Substitutions in a minibinder against a PepSY domain-containing protein

The target was a PepSY domain-containing protein, or possibly one domain of it: MRKIILLGLALASPLALAGPRCSEADKAQWQDPTKFQEQLKAQGYEIRKFKVTDGNCYEIYGFDKDRRKVEIYFDPVSGRAIKENIED

The starting design was a minibinder of 63 residues: QHEQSDDDLWNRILNLADQLDQVEQQAQQQGQAQAEQQRRNLEERIRALTRRFFRRQAEKKQQ

Predicted complex (target, then binder):
Amino acid sequence: MRKIILLGLALASPLALAGPRCSEADKAQWQDPTKFQEQLKAQGYEIRKFKVTDGNCYEIYGFDKDRRKVEIYFDPVSGRAIKENIED
Amino acid sequence: QHEQSDDDLWNRILNLADQLDQVEQQAQQQGQAQAEQQRRNLEERIRALTRRFFRRQAEKKQQ
């Protein structure tokens, strides 16, 4: 009996998803994507790419107010950043 | 040296993102099968370069 690997180690961890998950709410509850982008620009972001992800996030590529390179995933309902990748 | 390479990588990501926007606009007006293939290829390249860029940033901070 040398097979110790049980299928119970199927790694049903939060890392089973390729990217972050943001919202499970109906899209009718999401902030308007155009108004959301205008609000980010007013906060000092320069948005170079905006998209909706498979995990129901608003994802941006661009620069923050300090001109640091960023990739940020936002919850489309609350507008909170769920995951931030920021240049040091 | 590293900052110049990182800046070049980031600019390549942004350039691919601009191309993706153009392909998505053209997909509304052209043959959808070719546009979809171009879109997927661009998205894969962007994803790979972005992962590399921020992985390098994280490695600098972890060390």
């Amino acid at each position: 009996m040398r097979k110790i690997i049980l299928l119970g180690l199927a790694l049903a961890s939060p890392l089973a998803l390729a990217g972050p998950r943001c919202s499970e709410a109906d899209k009718a509850q999401w902030q308007d994507p155009t108004k959301f982008q205008e609000q980010l620009k007013a906060q000092g972001y320069e948005i170079r790419k905006f998209k909706v992800t498979d995990g129901n996030c608003y994802e941006i590529y661009g620069f923050d107010k300090d001109r640091r390179k960023v990739e940020i995933y936002f919850d489309p309902v609350s507008g909170r950043a769920i995951k931030e990748n920021i240049e040091d | 040296q590293h900052e110049q390479s990182d800046d070049d990588l980031w600019n390549r990501i942004l350039n691919l993102a601009d191309q993706l926007d153009q392909v998505e606009q053209q997909a509304q007006q052209q043959g959808q099968a070719q546009a979809e293939q171009q879109r997927r290829n661009l998205e894969e390249r962007i994803r790979a370069l972005t992962r590399r860029f921020f992985r390098r940033q994280a490695e600098k901070k972890q060390q």

All structures and binding outcomes described here were computed, and none was measured.

The site lay mainly on the target's strands and adjoining loops, where the aromatic Y61 and F63 sat among the basic R48, K49 and K69. Helix 1 of the binder met these residues with the nonpolar W10, I13, L14, A17 and L20 and the acidic D7, D18, D21 and E24. Helix 2 also touched target Y61 and K69, and extended over V70, E71, N85, I86 and D88. Each step made one or more substitutions in the baseline, the best design up to that point, and was compared with it.

Step 1 made A17G in helix 1, and the prediction was a setback. Binder A17 had rested against target K49, whereas the variant could not be placed on the target with confidence. Glycine removes the methyl group and makes a helix more flexible, and either effect could have contributed.

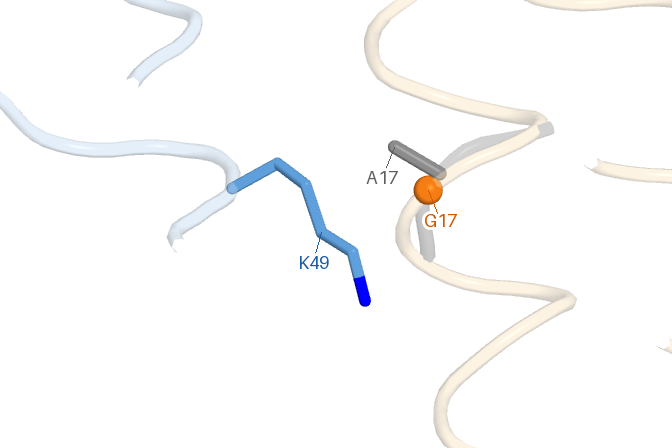
A17G near target K49, with the variant overlaid on the earlier pose and the old side chain in gray, the new residue in orange and the target's residues in blue. Throughout, dashed lines are the polar contacts of just the one model drawn; only those that persist from model to model count as bonds in the text.

Once L14Q+D18I+F53L was introduced in step 2, the predicted interaction weakened. Binder L14 had lain against target R48 and F63, binder D18 had formed a salt bridge with R48, and F53 in helix 2 had touched target K69. No reliable pose emerged. A nonpolar side chain, a charge and an aromatic ring had gone together, so their effects could not be separated.

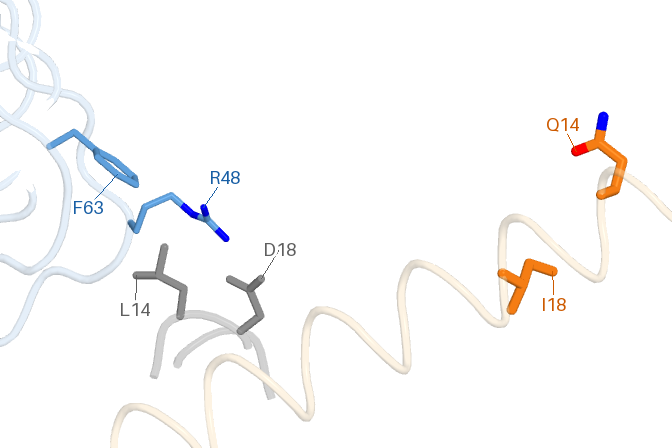
L14Q and D18I overlaid on the earlier pose, with target R48 and F63.

In step 3, the D18E variant showed about the same predicted binding as the baseline and was not kept. Glutamate preserved the charge at this helix 1 position but lost the salt bridge to target R48 and found no steady partner. That bridge probably contributed little, as is common for ion pairs exposed to water.

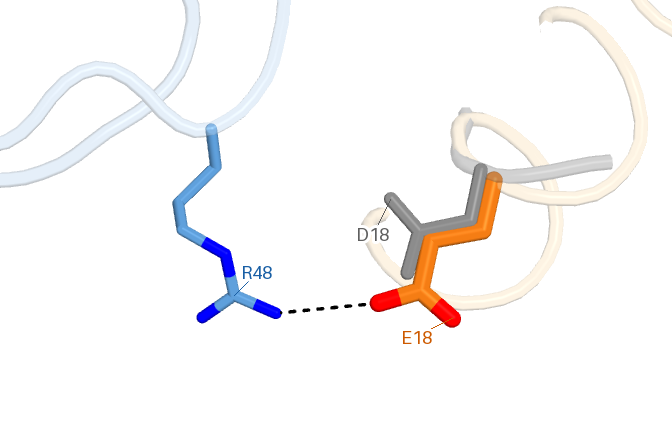
D18E beside target R48, with the old binder overlaid on the new pose.

For binding, the D7T+L14D+D21E variant of step 4 was predicted to be impaired. In helix 1, D7 had paired with target K69 and D21 with target K49. The substitutions removed the first acid, lengthened the second and put a charge where binder L14 had met target R48 and F63. Burying aspartate beside an aromatic ring could be costly, but the variant's placement was too uncertain to tell.

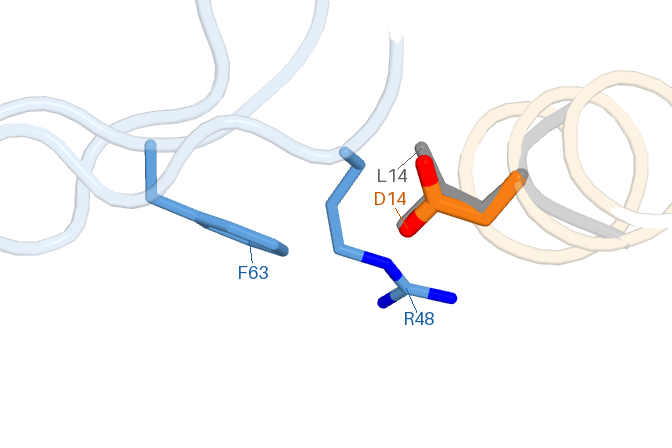
L14D overlaid on the earlier pose, with target R48 and F63.

With W10S in step 5, modelled recognition of the target was poorer than in the baseline. The broad ring of W10 in helix 1 had covered target G62, F63 and K69, and without it no dependable pose was found. Tryptophan can lie flat over a glycine and along a lysine's carbon chain, a surface that serine was probably too small to cover.

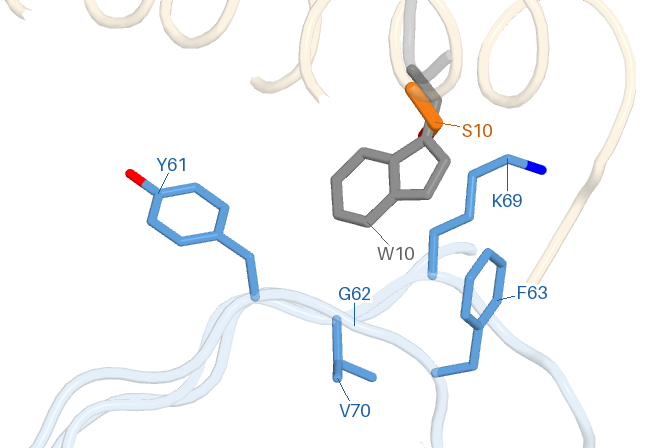
W10S overlaid on the earlier pose, with target Y61, G62, F63, K69 and V70.

Step 6, L14D+Q57K+A58E, was flagged as a predicted loss of affinity. In helix 2, Q57 had only grazed target E87 and D88, and A58 had made no steady contact. Replacing binder L14, which lay against target R48 and F63, was therefore the likeliest cause, although it was not tested alone and the new contacts could not be established.

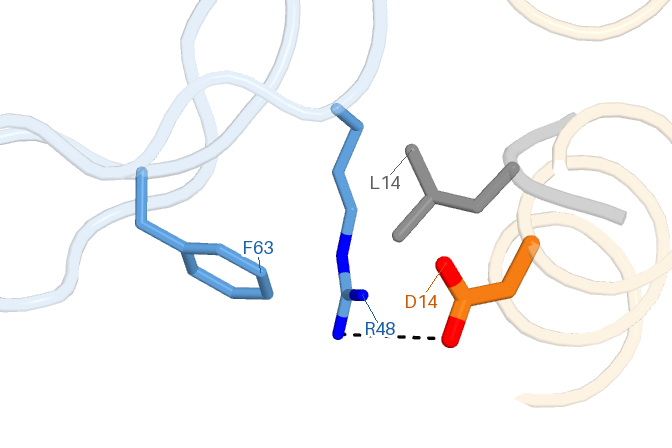
L14D with target R48 and F63.

Step 7 made I13S+E24D+F54Y, which amounted to a predicted setback. Binder I13 had touched target Y61, binder E24 had paired with target K49, and F54 in helix 2 had nestled among target V70, E71, N85 and I86. The variant had no trustworthy pose. Lost nonpolar surface, a shorter acid or an added hydroxyl in a snug site might each have been responsible.

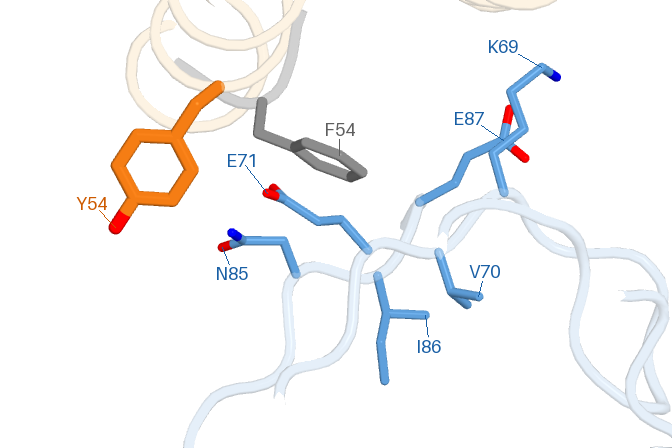
F54Y overlaid on the earlier pose, with target K69, V70, E71, N85, I86 and E87.

Once F53Y was introduced in step 8, the predicted interaction persisted much as before. This helix 2 ring leaned on target K69 with or without the hydroxyl, which gained no hydrogen bond. Binder D7 no longer sat close to the like charge of target E87, but this brought no evident benefit, and the starting design remained the baseline.

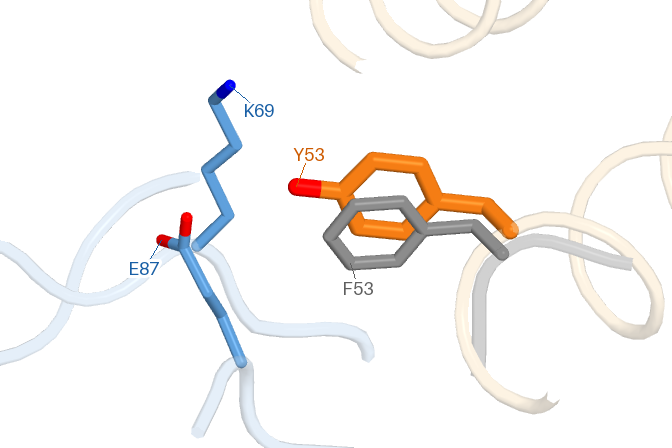
F53Y with target K69 and E87.

In step 9, the E3N+A17I+E24K variant showed improved predicted binding and became the baseline. Where A17 in helix 1 had touched only target K49, isoleucine also reached K51 and Y61. Binder position 24 gave up its salt bridge to target K49 and, as lysine, brushed target V52. Position 3, in a binder loop, had no steady contact before or after.

The neighboring contacts changed too. Binder L14 gained packing against target K49 and Y61, and binder D18 took over from D21 in pairing with K49, while binder I46 lost touch with Y61. Better filling of the space between the target's tyrosine and lysines was a plausible explanation, but no substitution was isolated, and all three were carried forward.

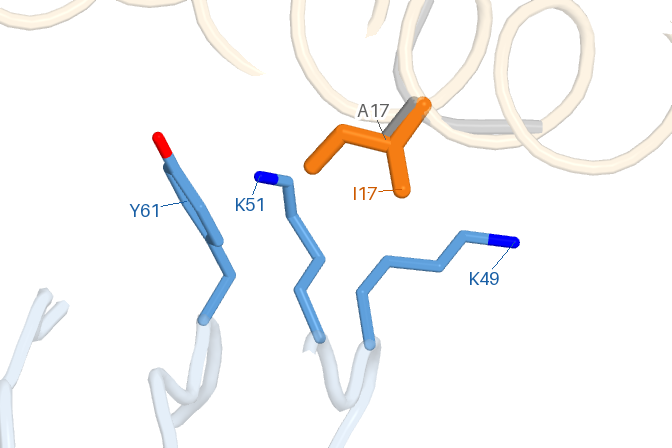
A17I with target K49, K51 and Y61, the old binder overlaid on the new pose.

In binding terms, the F54V variant of step 10 was predicted to be impaired. The phenylalanine in helix 2 had spanned target V70, E71, N85, I86 and E87, while valine reached only N85. Binder I17, R47 and T50 also lost some packing, and a new hydrogen bond from binder Q57 to the backbone of target D88 did not compensate. Valine was probably too short for this patch.

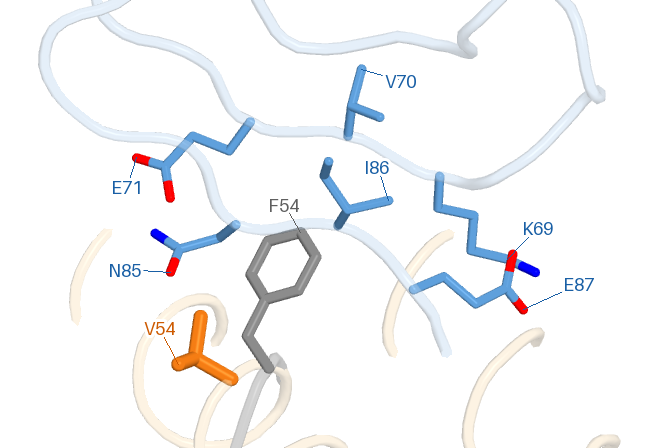
F54V with target K69, V70, E71, N85, I86 and E87.

With R40Q in step 11, computed recognition of the target fell below that of the baseline. Neither side chain at this helix 2 position touched the target steadily. Elsewhere, binder L14 lost contact with target Y61, and binder R47 lost its hydrogen bond to the backbone of target L17. The effect was presumably indirect, by a route the contacts did not reveal.

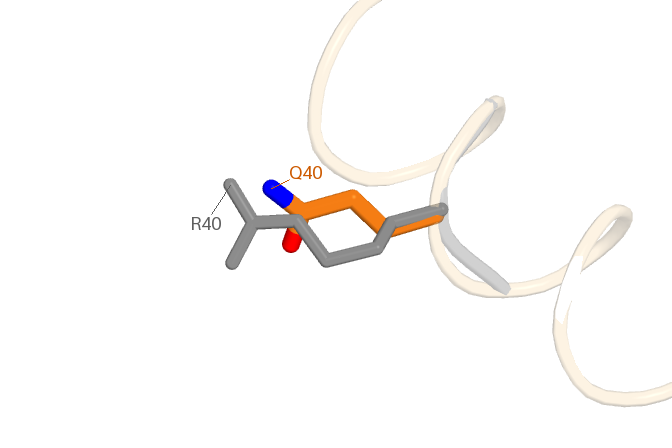
R40Q, with the old binder overlaid on the new pose and no target residue near enough to draw.

Step 12, Q62A, was flagged as an expected loss of affinity. This position near the end of helix 2 had no steady target contact in either form. The hydrogen bond from binder R47 to target L17 disappeared again, but nothing at the substituted position explained why.

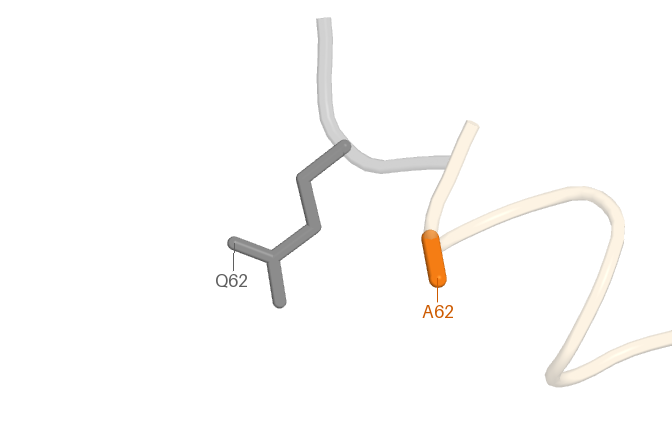
Q62A, with the old binder overlaid on the new pose and no target residue within drawing range.

Step 13 made W10L, and the prediction was a large setback. The tryptophan in helix 1 had lain across target Y61, G62 and K69, and the leucine variant could not be positioned reliably. Taken with the serine result, this suggested that nonpolar character alone was insufficient and that the ring's size and flatness mattered.

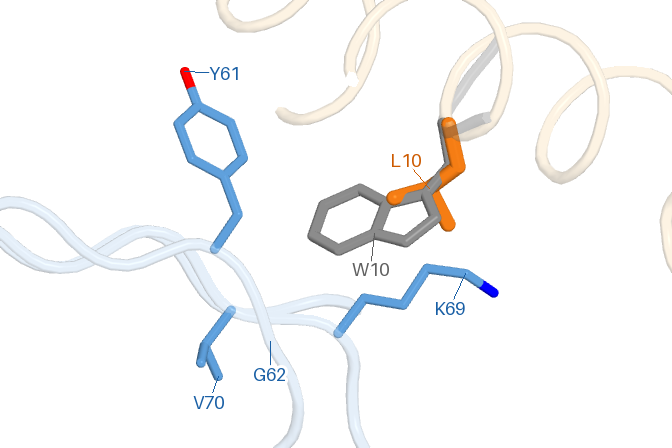
W10L overlaid on the earlier pose, with target Y61, G62, K69 and V70.

Once D7S was introduced in step 14, the modelled interaction weakened. D7 in helix 1 had formed a salt bridge with target K69, which neutral serine cannot do, and the pose became uncertain. Because this substitution came alone, it gave more direct evidence than step 4 that a negative charge was useful here.

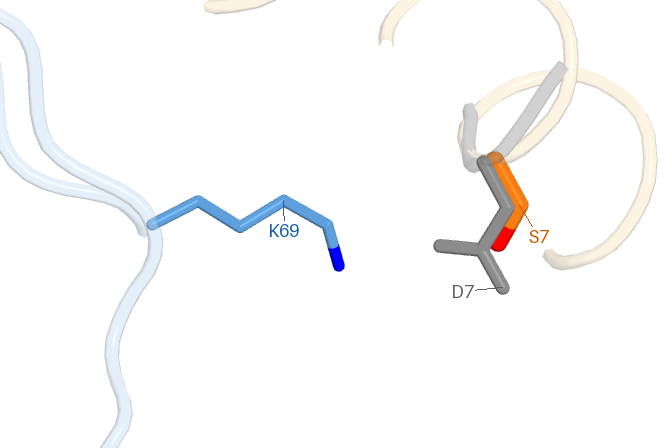
D7S with target K69.

In step 15, the R47Q+T50F+F53Y variant showed greatly reduced predicted binding. In helix 2, R47 had hydrogen-bonded to the backbone of target L17 and touched target A18. Binder T50 had hydrogen-bonded to target Y61 while fitting against Y61 and E71, and binder F53 had leaned on target K69. No credible pose remained. Glutamine may have lacked arginine's reach, and phenylalanine, bulky and without a hydroxyl, may have crowded Y61, but the two possibilities could not be told apart.

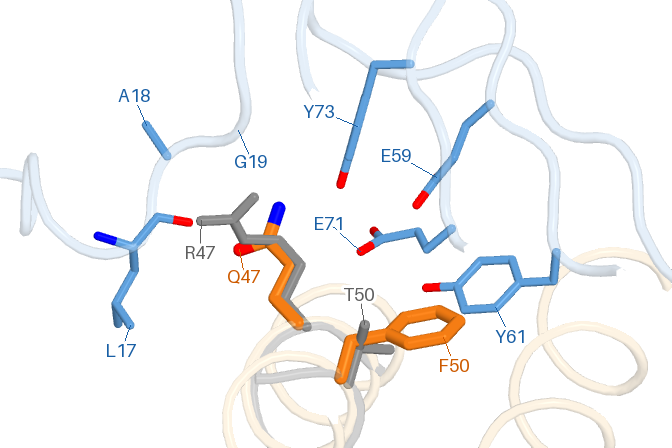
R47Q and T50F overlaid on the earlier pose, with target L17, A18, G19, E59, Y61, E71 and Y73.

For binding, the F53Y variant of step 16 was predicted to be greatly improved, and it became the baseline. The ring in helix 2 still rested on target K69, and the tyrosine now hydrogen-bonded to target K69 and E87, while binder Q57 lost its packing against E87. The same substitution had been neutral in step 8, so the changes kept in step 9 had probably positioned the hydroxyl to find partners. The result also pointed to R47Q, T50F or both as the source of the loss in step 15.

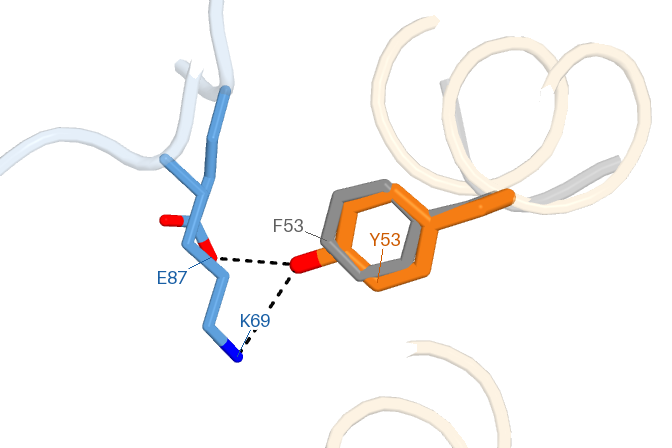
F53Y beside target K69 and E87.

With G31P in step 17, predicted recognition of the target improved over the baseline, and the substitution was carried forward. Position 31 lay in the loop between the binder's helices and made no steady target contact as either residue, so the contacts did not explain the gain. Proline restricts the backbone and may have helped hold the helices in their binding arrangement.

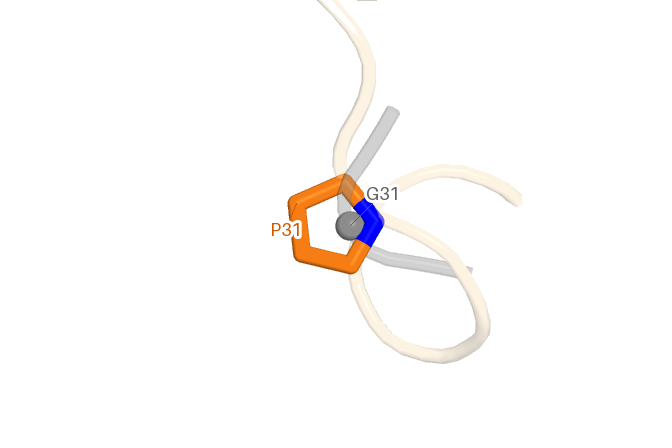
G31P, with no target residue close enough to draw.

Step 18, D7R+L14Y+Q57N, was flagged as a large predicted loss of affinity. Arginine at binder position 7 gave up the salt bridge to target K69 and only skimmed target D88, and binder position 57 lost its faint contact with target E87. Binder L14 had touched target K49 and Y61, whereas tyrosine lay against Y61, G62, F63 and K69 and hydrogen-bonded to the backbone of G62 and V70. The pose shifted, and binder F54 lost contact with K69. The charge reversal or displacement by the larger ring may have outweighed these new contacts.

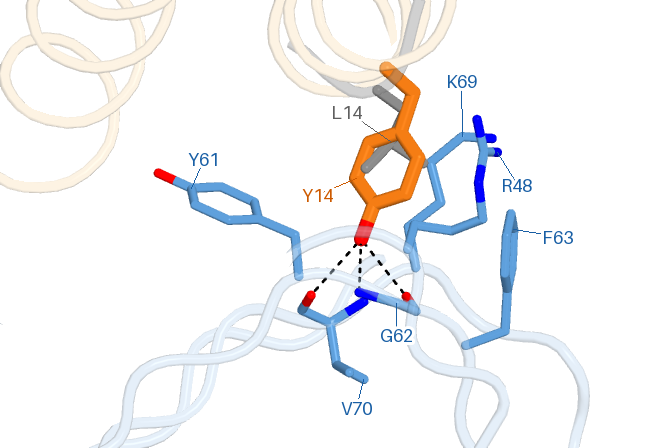
L14Y with target R48, Y61, G62, F63, K69 and V70, the old binder overlaid on the new pose.

Step 19 made D7E, a neutral change in the prediction, and it was not kept. Glutamate in helix 1 preserved the salt bridge to target K69, suggesting that charge mattered more than length here. Binder Y53 lost its hydrogen bond to K69 at no evident cost, so that bond alone was unlikely to explain the gain in step 16.

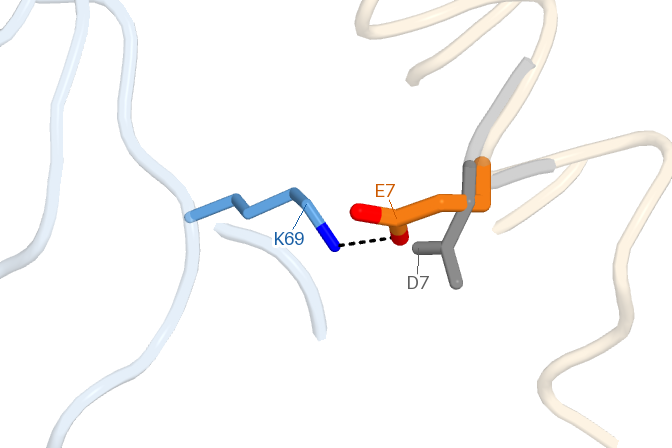
D7E with target K69.

The best design overall came from step 17, carried E3N+A17I+E24K+G31P+F53Y, and was predicted to bind far better than the start, with a confidently modelled interface. Its sequence was: QHNQSDDDLWNRILNLIDQLDQVKQQAQQQPQAQAEQQRRNLEERIRALTRRYFRRQAEKKQQ

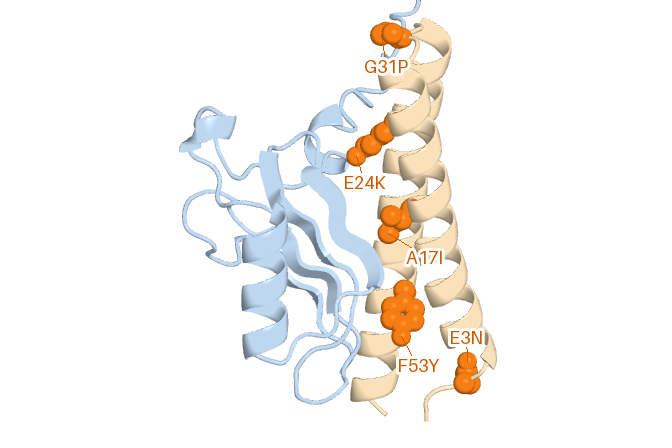
The whole final complex, with the target in pale blue, the binder in pale orange and the side chains that differ from the start as orange spheres.

The predictions favored a binder that covered target Y61 and the carbon chains of the nearby lysines with nonpolar groups. On helix 1, that meant tryptophan at position 10 and aliphatic side chains at 13, 14 and 17, although the evidence for I13, L14 and I17 came from combined substitutions. On helix 2, it meant phenylalanine at 54, spread across target K69 to E71 and N85 to E87.

Around that core, the predictions favored an acid of either length at binder position 7, paired with target K69, and tyrosine at 53, provided it could reach polar partners such as target E87. The best design also kept binder T50 bonded to target Y61 and binder R47 bonded to the backbone of target L17, with proline in the loop between its helices. Its D18, R39 and E43 paired with target K49, D54 and K51 respectively, though these bridges were not tested separately.

The predictions argued against shrinking the binder's rings at 10 and 54, placing glycine at 17 or removing the acid at 7, and less directly against polar residues at 14 or bulk at 50. They also favored leaving binder R40 and Q62 in place, even though neither made steady contact with the target.